User: The target is the putative tail assembly chaperone from Gorganvirus.

Target sequence: MNISKLSNALGALVKDDTKWLTISDSFKLCVGRLSVESQVYNSRMSDWVSKNKQVDQEFFNNIYAYVINEDTVSFISEVLIIDWDLIDDDGKKVKFTSKGIKEILEHPSLGVPICTRVLQFAMLGENFNAKWEDKIVKNS

Starting minibinder: MDNIFYHTMIVAGLFQMANPSYAGEKVPEGDEELLEYLIRMLEDVIERLEDPGEDKEWLEAIKEEIIRLIKALIRKINQ

Predicted complex (target, then binder):
């Protein structure tokens, strides 16, 4: 039995609910998997729907046709982005807040590229493959 | 799986982002109608994957998620 081959196969079958996406040296995002199979996604989606304006399909159809807008930013910031690792100009860590990430995503030149990268990252299941070594932490 | 309807709306919107000329119908709330909708959307994505110039990686991800939604919905219906 090849242990490395088994480890790779297990990682592809077992997905993590979140993974870190590097935007730059000083800015990383903890992104949730955009899938009905993710408990983190399902929980946050339920919360988002219950707390925000009524979500309807005309709204979503119009939003996704052209431009990242206020409601797309709300979805990405409150459902898909779990946390950040952000270092300011003074080298100090910045605490994650929903307002803070929304301000970045609403930035006229930075928001759309970051939103697009988050959506593309979150949709690809291979980005969330688990590492089996992390699952066997007690035995090592 | 309470989120099957809402997640279907998100996936349909993501399909529209990749294909701006797509004119989708409203996502139905009933389970059997939703299943029919998901099957039609799957057929559309598969057909789009045959077109030259399409973003194959993005459409493949959408296809796989539609299949996951169909499986989740069938499981819900059979409960």
């Amino acid at each position: 039995m090849n242990i490395s081959k088994l480890s790779n196969a297990l990682g592809a079958l077992v997905k993590d609910d979140t993974k870190w996406l590097t935007i730059s040296d000083s800015f990383k995002l903890c992104v949730g998997r955009l899938s009905v199979e993710s408990q983190v996604y399902n929980s946050r989606m339920s919360d988002w729907v219950s707390k925000n304006k009524q979500v309807d399909q005309e709204f979503f159809n119009n939003i996704y046709a052209y431009v990242i807008n206020e409601d797309t930013v709300s979805f990405i910031s409150e459902v898909l982005i779990i946390d950040w690792d952000l270092i300011d100009d003074d080298g100090k860590k910045v605490k994650f807040t929903s307002k803070g990430i929304k301000e970045i995503l609403e930035h006229p030149s930075l928001g759309v590229p970051i939103c697009t990268r988050v959506l593309q990252f979150a949709m690809l299941g291979e980005n969330f493959n688990a590492k089996w070594e992390d699952k066997i932490v007690k035995n090592s | 799986m309470d989120n099957i309807f809402y997640h279907t709306m998100i996936v349909a919107g993501l399909f529209q982002m990749a294909n701006p000329s797509y004119a989708g119908e409203k996502v139905p709330e009933g389970d059997e109608e939703l299943l029919e909708y998901l099957i039609r959307m799957l057929e559309d994505v598969i057909e789009r994957l045959e077109d030259p110039g399409e973003d194959k990686e993005w459409l493949e991800a959408i296809k796989e998620e539609i299949i996951r939604l169909i499986k989740a919905l069938i499981r819900k219906i059979n409960q």

The structures and binding effects discussed here all come from computation, not measurement.

The first candidate swaps the binder's Y to R at position 6, in helix 1, where tyrosine rests against target M45 and V49. What happens?

Advisor: Predicted affinity rises, making this the running best. R6 keeps target V49 and trades M45 for F60, while the binder's M9 gains a backbone hydrogen bond to target N61. Arginine's flexible stem may let the helix settle better.

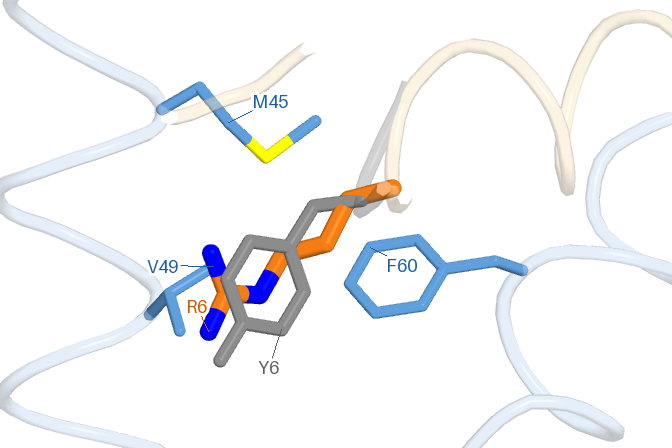
Y to R at position 6 near target M45, V49 and F60, with the old side chain gray, the new orange and target residues blue. The close-ups each come from a single predicted structure, whose polar contacts are dashed; a bond that most other predictions lack is treated as absent in the text.

User: Next come H to Y at position 7, K to Y at 26 and V to N at 27. H7 touches target L34, S35 and V36 and hydrogen-bonds to Y41; loop residues K26 and V27 meet target Q57.

Advisor: Predicted affinity falls sharply, and no reliable pose emerges. Tyrosine may overfill the histidine's niche, though the loop swaps could contribute.

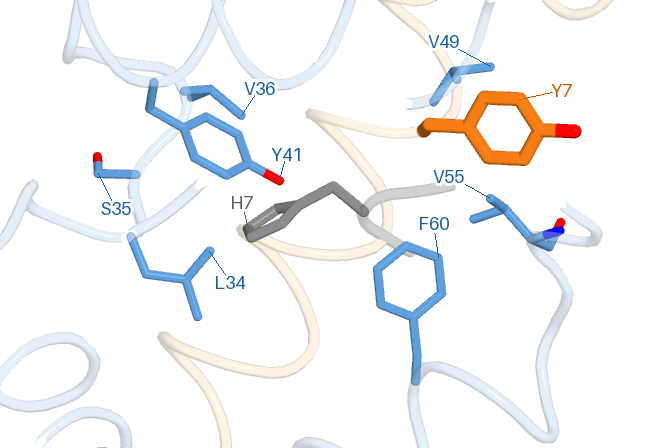
H to Y at position 7, with target L34, S35, V36 and Y41.

User: What about D to E at position 2 and M to I at 9? D2 has no lasting contact; M9 lies against target Q57 and F60.

Advisor: The pair is predicted to be damaging. The binder shifts, I9 touches target D56 instead, and the hydrogen bond to N61 disappears. Branching close to the backbone may fit poorly here.

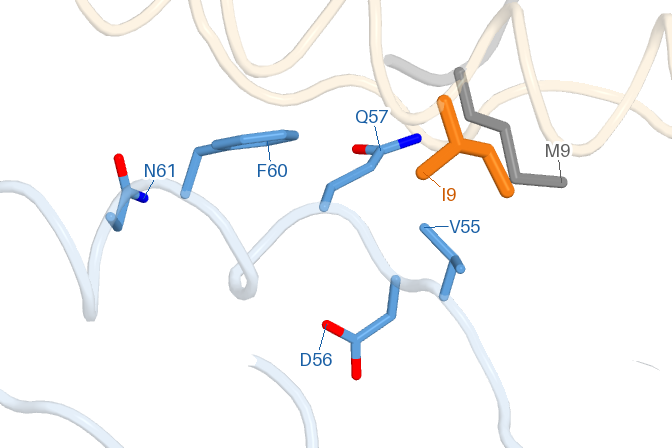
M to I at position 9, with target D56, Q57, F60 and N61.

User: And H to K at position 7, beside target Y41, with I to E at 67, which makes no regular target contact?

Advisor: Predicted affinity decreases steeply, leaving the placement uncertain. Lysine probably cannot mimic the ring's fit, and glutamate might destabilize helix 3.

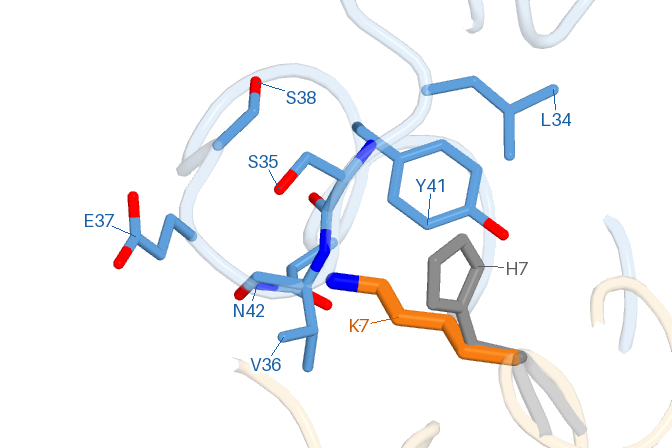
H to K at position 7, overlaid on the earlier pose near target V36 and Y41.

User: Suppose we swap M to A at position 9, by target F60, and R to A at 68, in helix 3. R68 forms a salt bridge with target E37, near positively charged R33.

Advisor: Both together are predicted to be tolerated, with no change to the running best. A9 retains the backbone bond to target N61, and A68 still touches E37. The binder's K71 now bridges to E37, perhaps compensating.

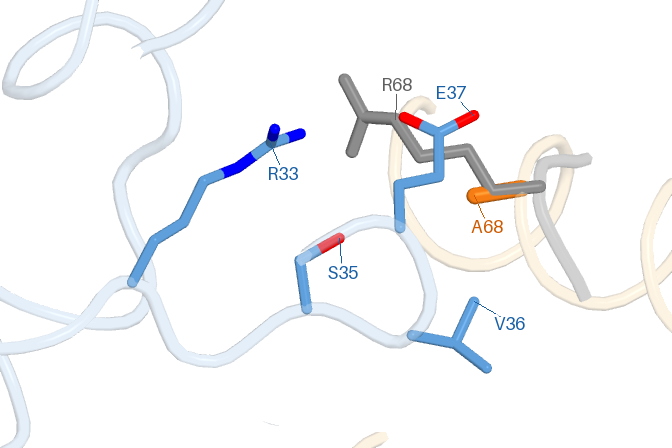
R to A at position 68, with target R33 and E37.

User: Now D to N at position 2, E to R at 57 and R to K at 68? D2 is free, E57 touches target L124 near negatively charged E126, and R68 pairs with target E37.

Advisor: Predicted affinity decreases. R57 bridges to target E126 and K68 keeps E37, but the binder's W58 loses target Y64, and its E65 loses a hydrogen bond to target V36. Those losses may outweigh the improved charge pairing.

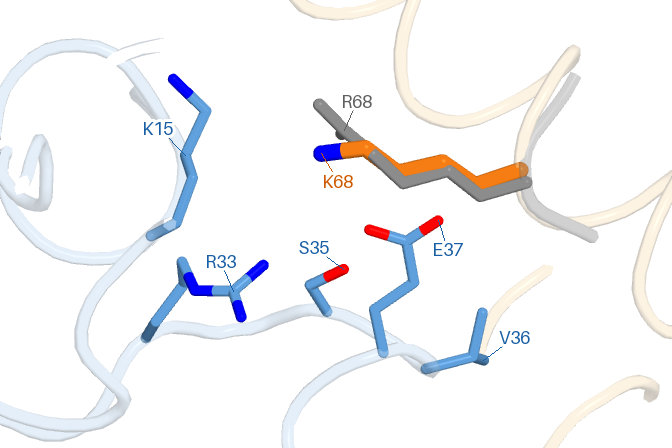
R to K at position 68, with target K15, R33 and E37.

User: How about M to I at position 17, which contacts target Y64 and A65, plus R to K at 68, opposite target E37?

Advisor: This is predicted to be severely damaging, with no dependable binding arrangement. The earlier contacts do not explain why such conservative swaps cost so much.

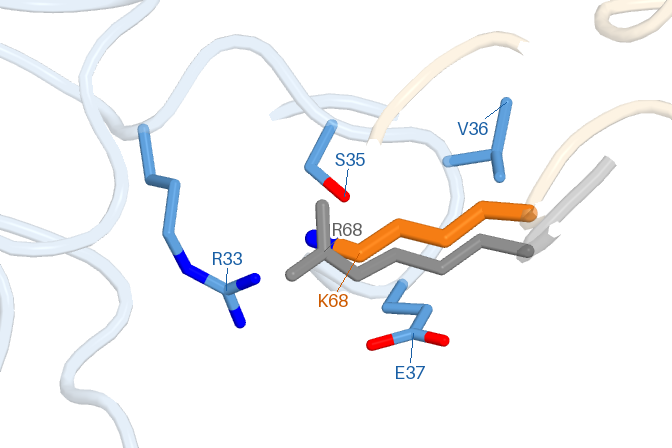
R to K at position 68, beside target R33, V36 and E37.

User: Take M to Q at position 9, E to W at 57 and L to W at 69. The old residues touch target F60, L124 and V36, respectively.

Advisor: Predicted affinity falls a long way, and the pose is unresolved. The tryptophans may crowd helix 3 against the target, but no swap is isolated.

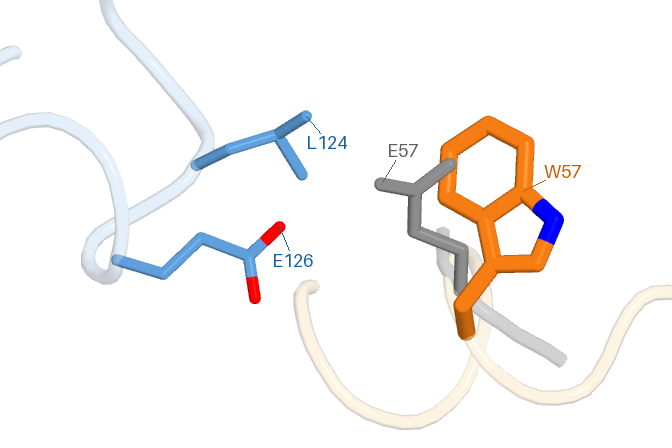
E to W at position 57, overlaid on the earlier pose near target L124 and E126.

User: What of M to L at position 17, E to K at 25 and E to F at 65? M17 meets target Y64 and A65, E25 grazes target Q57, and E65 hydrogen-bonds to target S35 and the V36 backbone.

Advisor: The predicted affinity decrease is large, and no trustworthy pose remains. Phenylalanine cannot make glutamate's hydrogen bonds, a plausible cause, though the other swaps may matter.

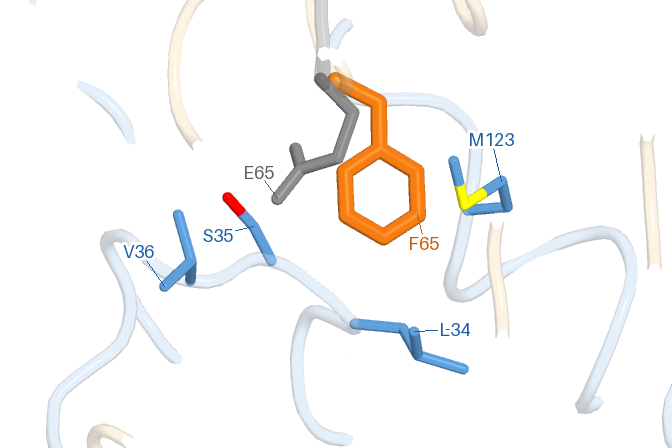
E to F at position 65, overlaid on the earlier pose near target S35, V36 and M123.

User: And Q to K at position 16 alone? Q16 has no stable target contact.

Advisor: Predicted affinity falls. K16 brushes target N61 and Y64, while the binder's M9 loses its bond to N61 and I10 exchanges target I63 for M45 and F75. In this setting, lysine may nudge helix 1 out of place.

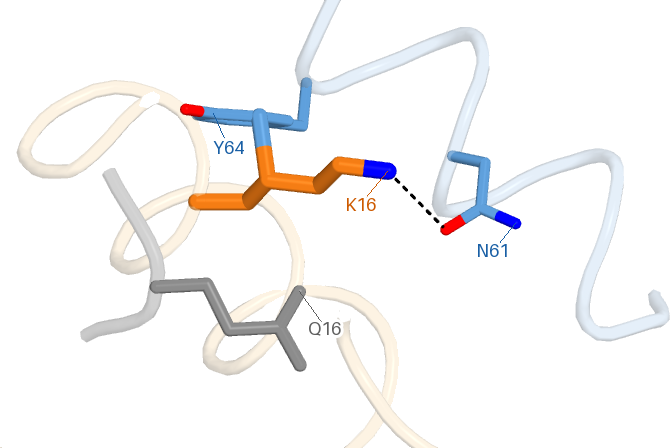
Q to K at position 16, with target N61 and Y64.

User: Consider M to I at position 17, against target Y64 and A65, with R to A at 68, the partner of target E37.

Advisor: Predicted affinity is about level, so the running best stands. I17 preserves methionine's contacts, and A68 touches target E37 without a salt bridge. Isoleucine can apparently fit, which casts suspicion on K68, or the combination, in the earlier pairing.

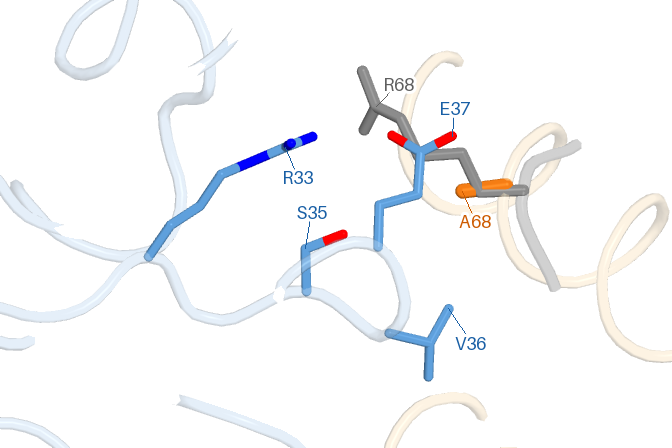
R to A at position 68, near target R33, V36 and E37.

User: Next are E to D at position 25, K to G at 26 and L to I at 69. The loop residues skim target Q57; L69 touches target V36.

Advisor: These are predicted to be tolerated but are not carried forward. D25 lets go, G26 still skims target Q57, and I69 keeps V36, suggesting that the loop side chains contribute little and either hydrophobic residue suits position 69.

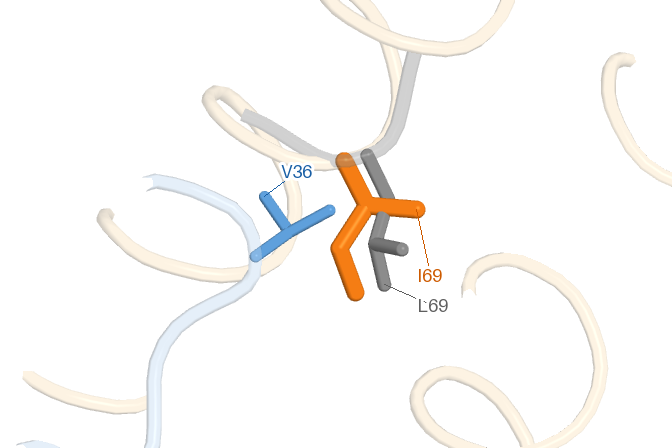
L to I at position 69, with target V36.

User: What about F to I at position 5, M to A at 9 and L to I at 69? F5 grazes target Q57, M9 touches Q57 and F60, and L69 meets target V36.

Advisor: The set is predicted to be advantageous and becomes the running best. I5 and I69 keep their predecessors' contacts, while A9 holds target F60 and the N61 backbone bond. Less bulk may seat helix 1 better, although the credit cannot be divided.

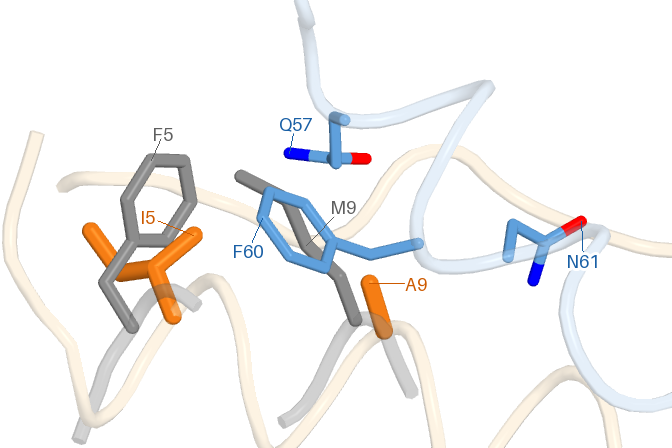
M to A at position 9 and F to I at 5, with target Q57, F60 and N61.

User: Then R to Q at position 6, A to L at 9 and R to M at 68? R6 touches target M45, V49 and F60, A9 sits by F60 and N61, and R68 pairs with target E37.

Advisor: Predicted affinity decreases greatly. The binder moves: Q6 trades target F60 for V55, L9 gains Q57 but loses the N61 bond, and M68 cannot form a salt bridge. Since alanine at 68 is tolerated, the helix 1 swaps seem likelier causes.

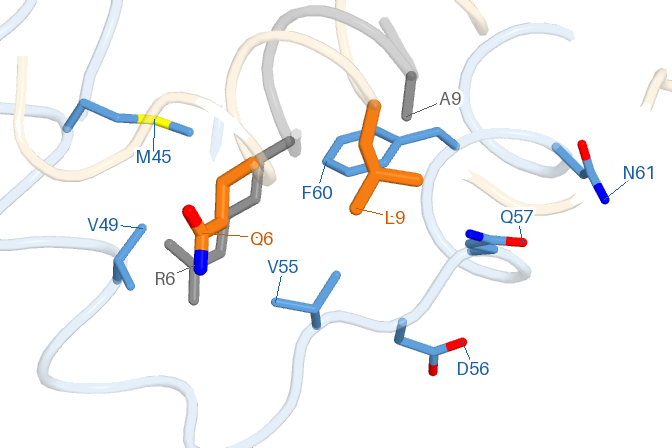
A to L at position 9 and R to Q at 6, with target V49, V55, F60 and N61.

User: And H to Q at position 7, I to E at 10 and V to T at 27? H7 bonds to target Y41, I10 nestles among target L34, F60, I63 and Y64, and V27's backbone bonds to target Q57.

Advisor: This candidate is predicted to be highly damaging and has no credible pose. Burying a charge in that hydrophobic patch is probably costly, as may be losing the histidine.

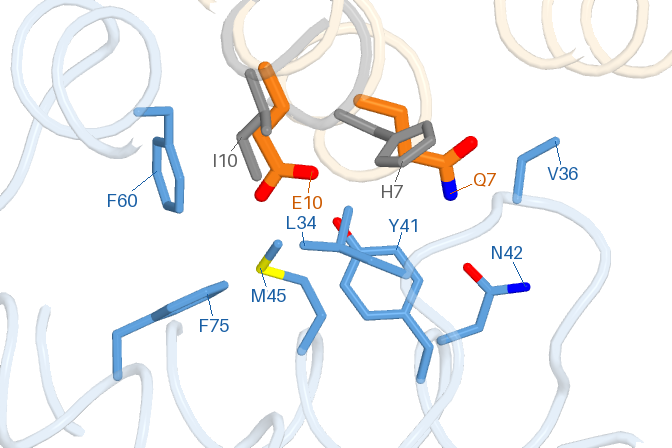
I to E at position 10 and H to Q at 7, overlaid on the earlier pose near target L34, Y41 and F60.

User: How about L to A at position 14 and Q to K at 16? L14 touches target Y64 and M123; Q16 brushes target N61.

Advisor: Predicted affinity increases, and both swaps are kept. A14 retains target Y64, K16 has no persistent contact, and the binder's A61 gains target L124. Alanine may allow closer packing. Lysine alone is unfavorable in the earlier background, so context appears to matter.

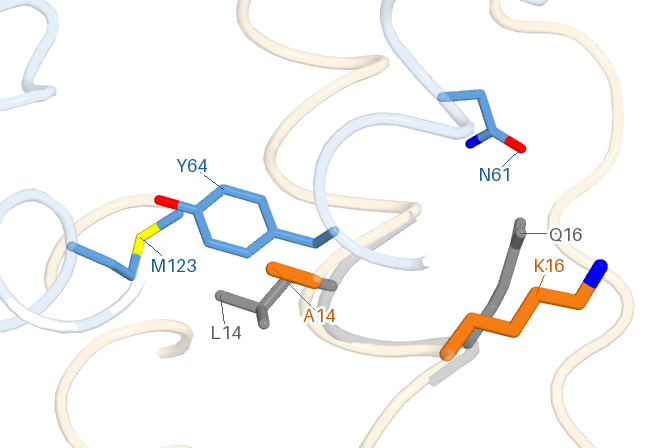
L to A at position 14 and Q to K at 16, with target N61, Y64 and M123.

User: Which design is best overall, and what does this target want?

Advisor: That last candidate is best, with predicted affinity far above the start.

Final sequence: MDNIIRHTAIVAGAFKMANPSYAGEKVPEGDEELLEYLIRMLEDVIERLEDPGEDKEWLEAIKEEIIRIIKALIRKINQ

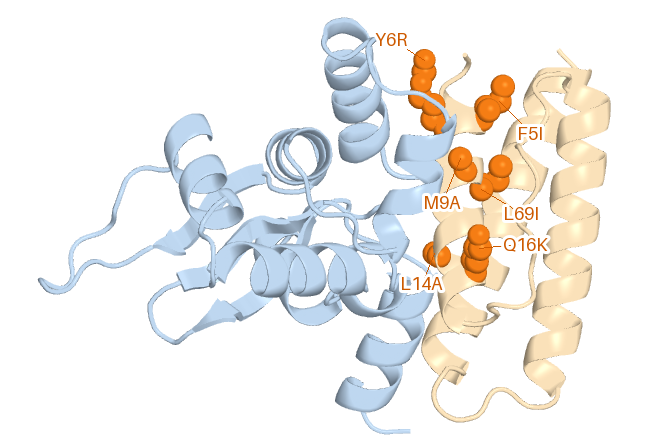
The final complex, with the target pale blue, the binder pale orange and changed side chains as orange spheres.

On binder helix 1, the predictions favor arginine at 6 against target V49 and F60, histidine at 7 bonding to Y41, and hydrophobic I10 among target L34, F60, I63 and Y64. Small alanines suit positions 9 and 14, beside target F60 and Y64.

On helix 3, the favored design keeps W58 against target Y64, Q120, M123 and L124, E65 hydrogen-bonding to target S35 and V36, and leucine or isoleucine at 69. The salt bridge from position 68 to target E37 appears dispensable.

Mostly on evidence from combined swaps, the predictions argue against replacing H7, charging position 10, placing isoleucine or leucine at 9 or lysine at 68, and adding large aromatics at 57, 65 or 69.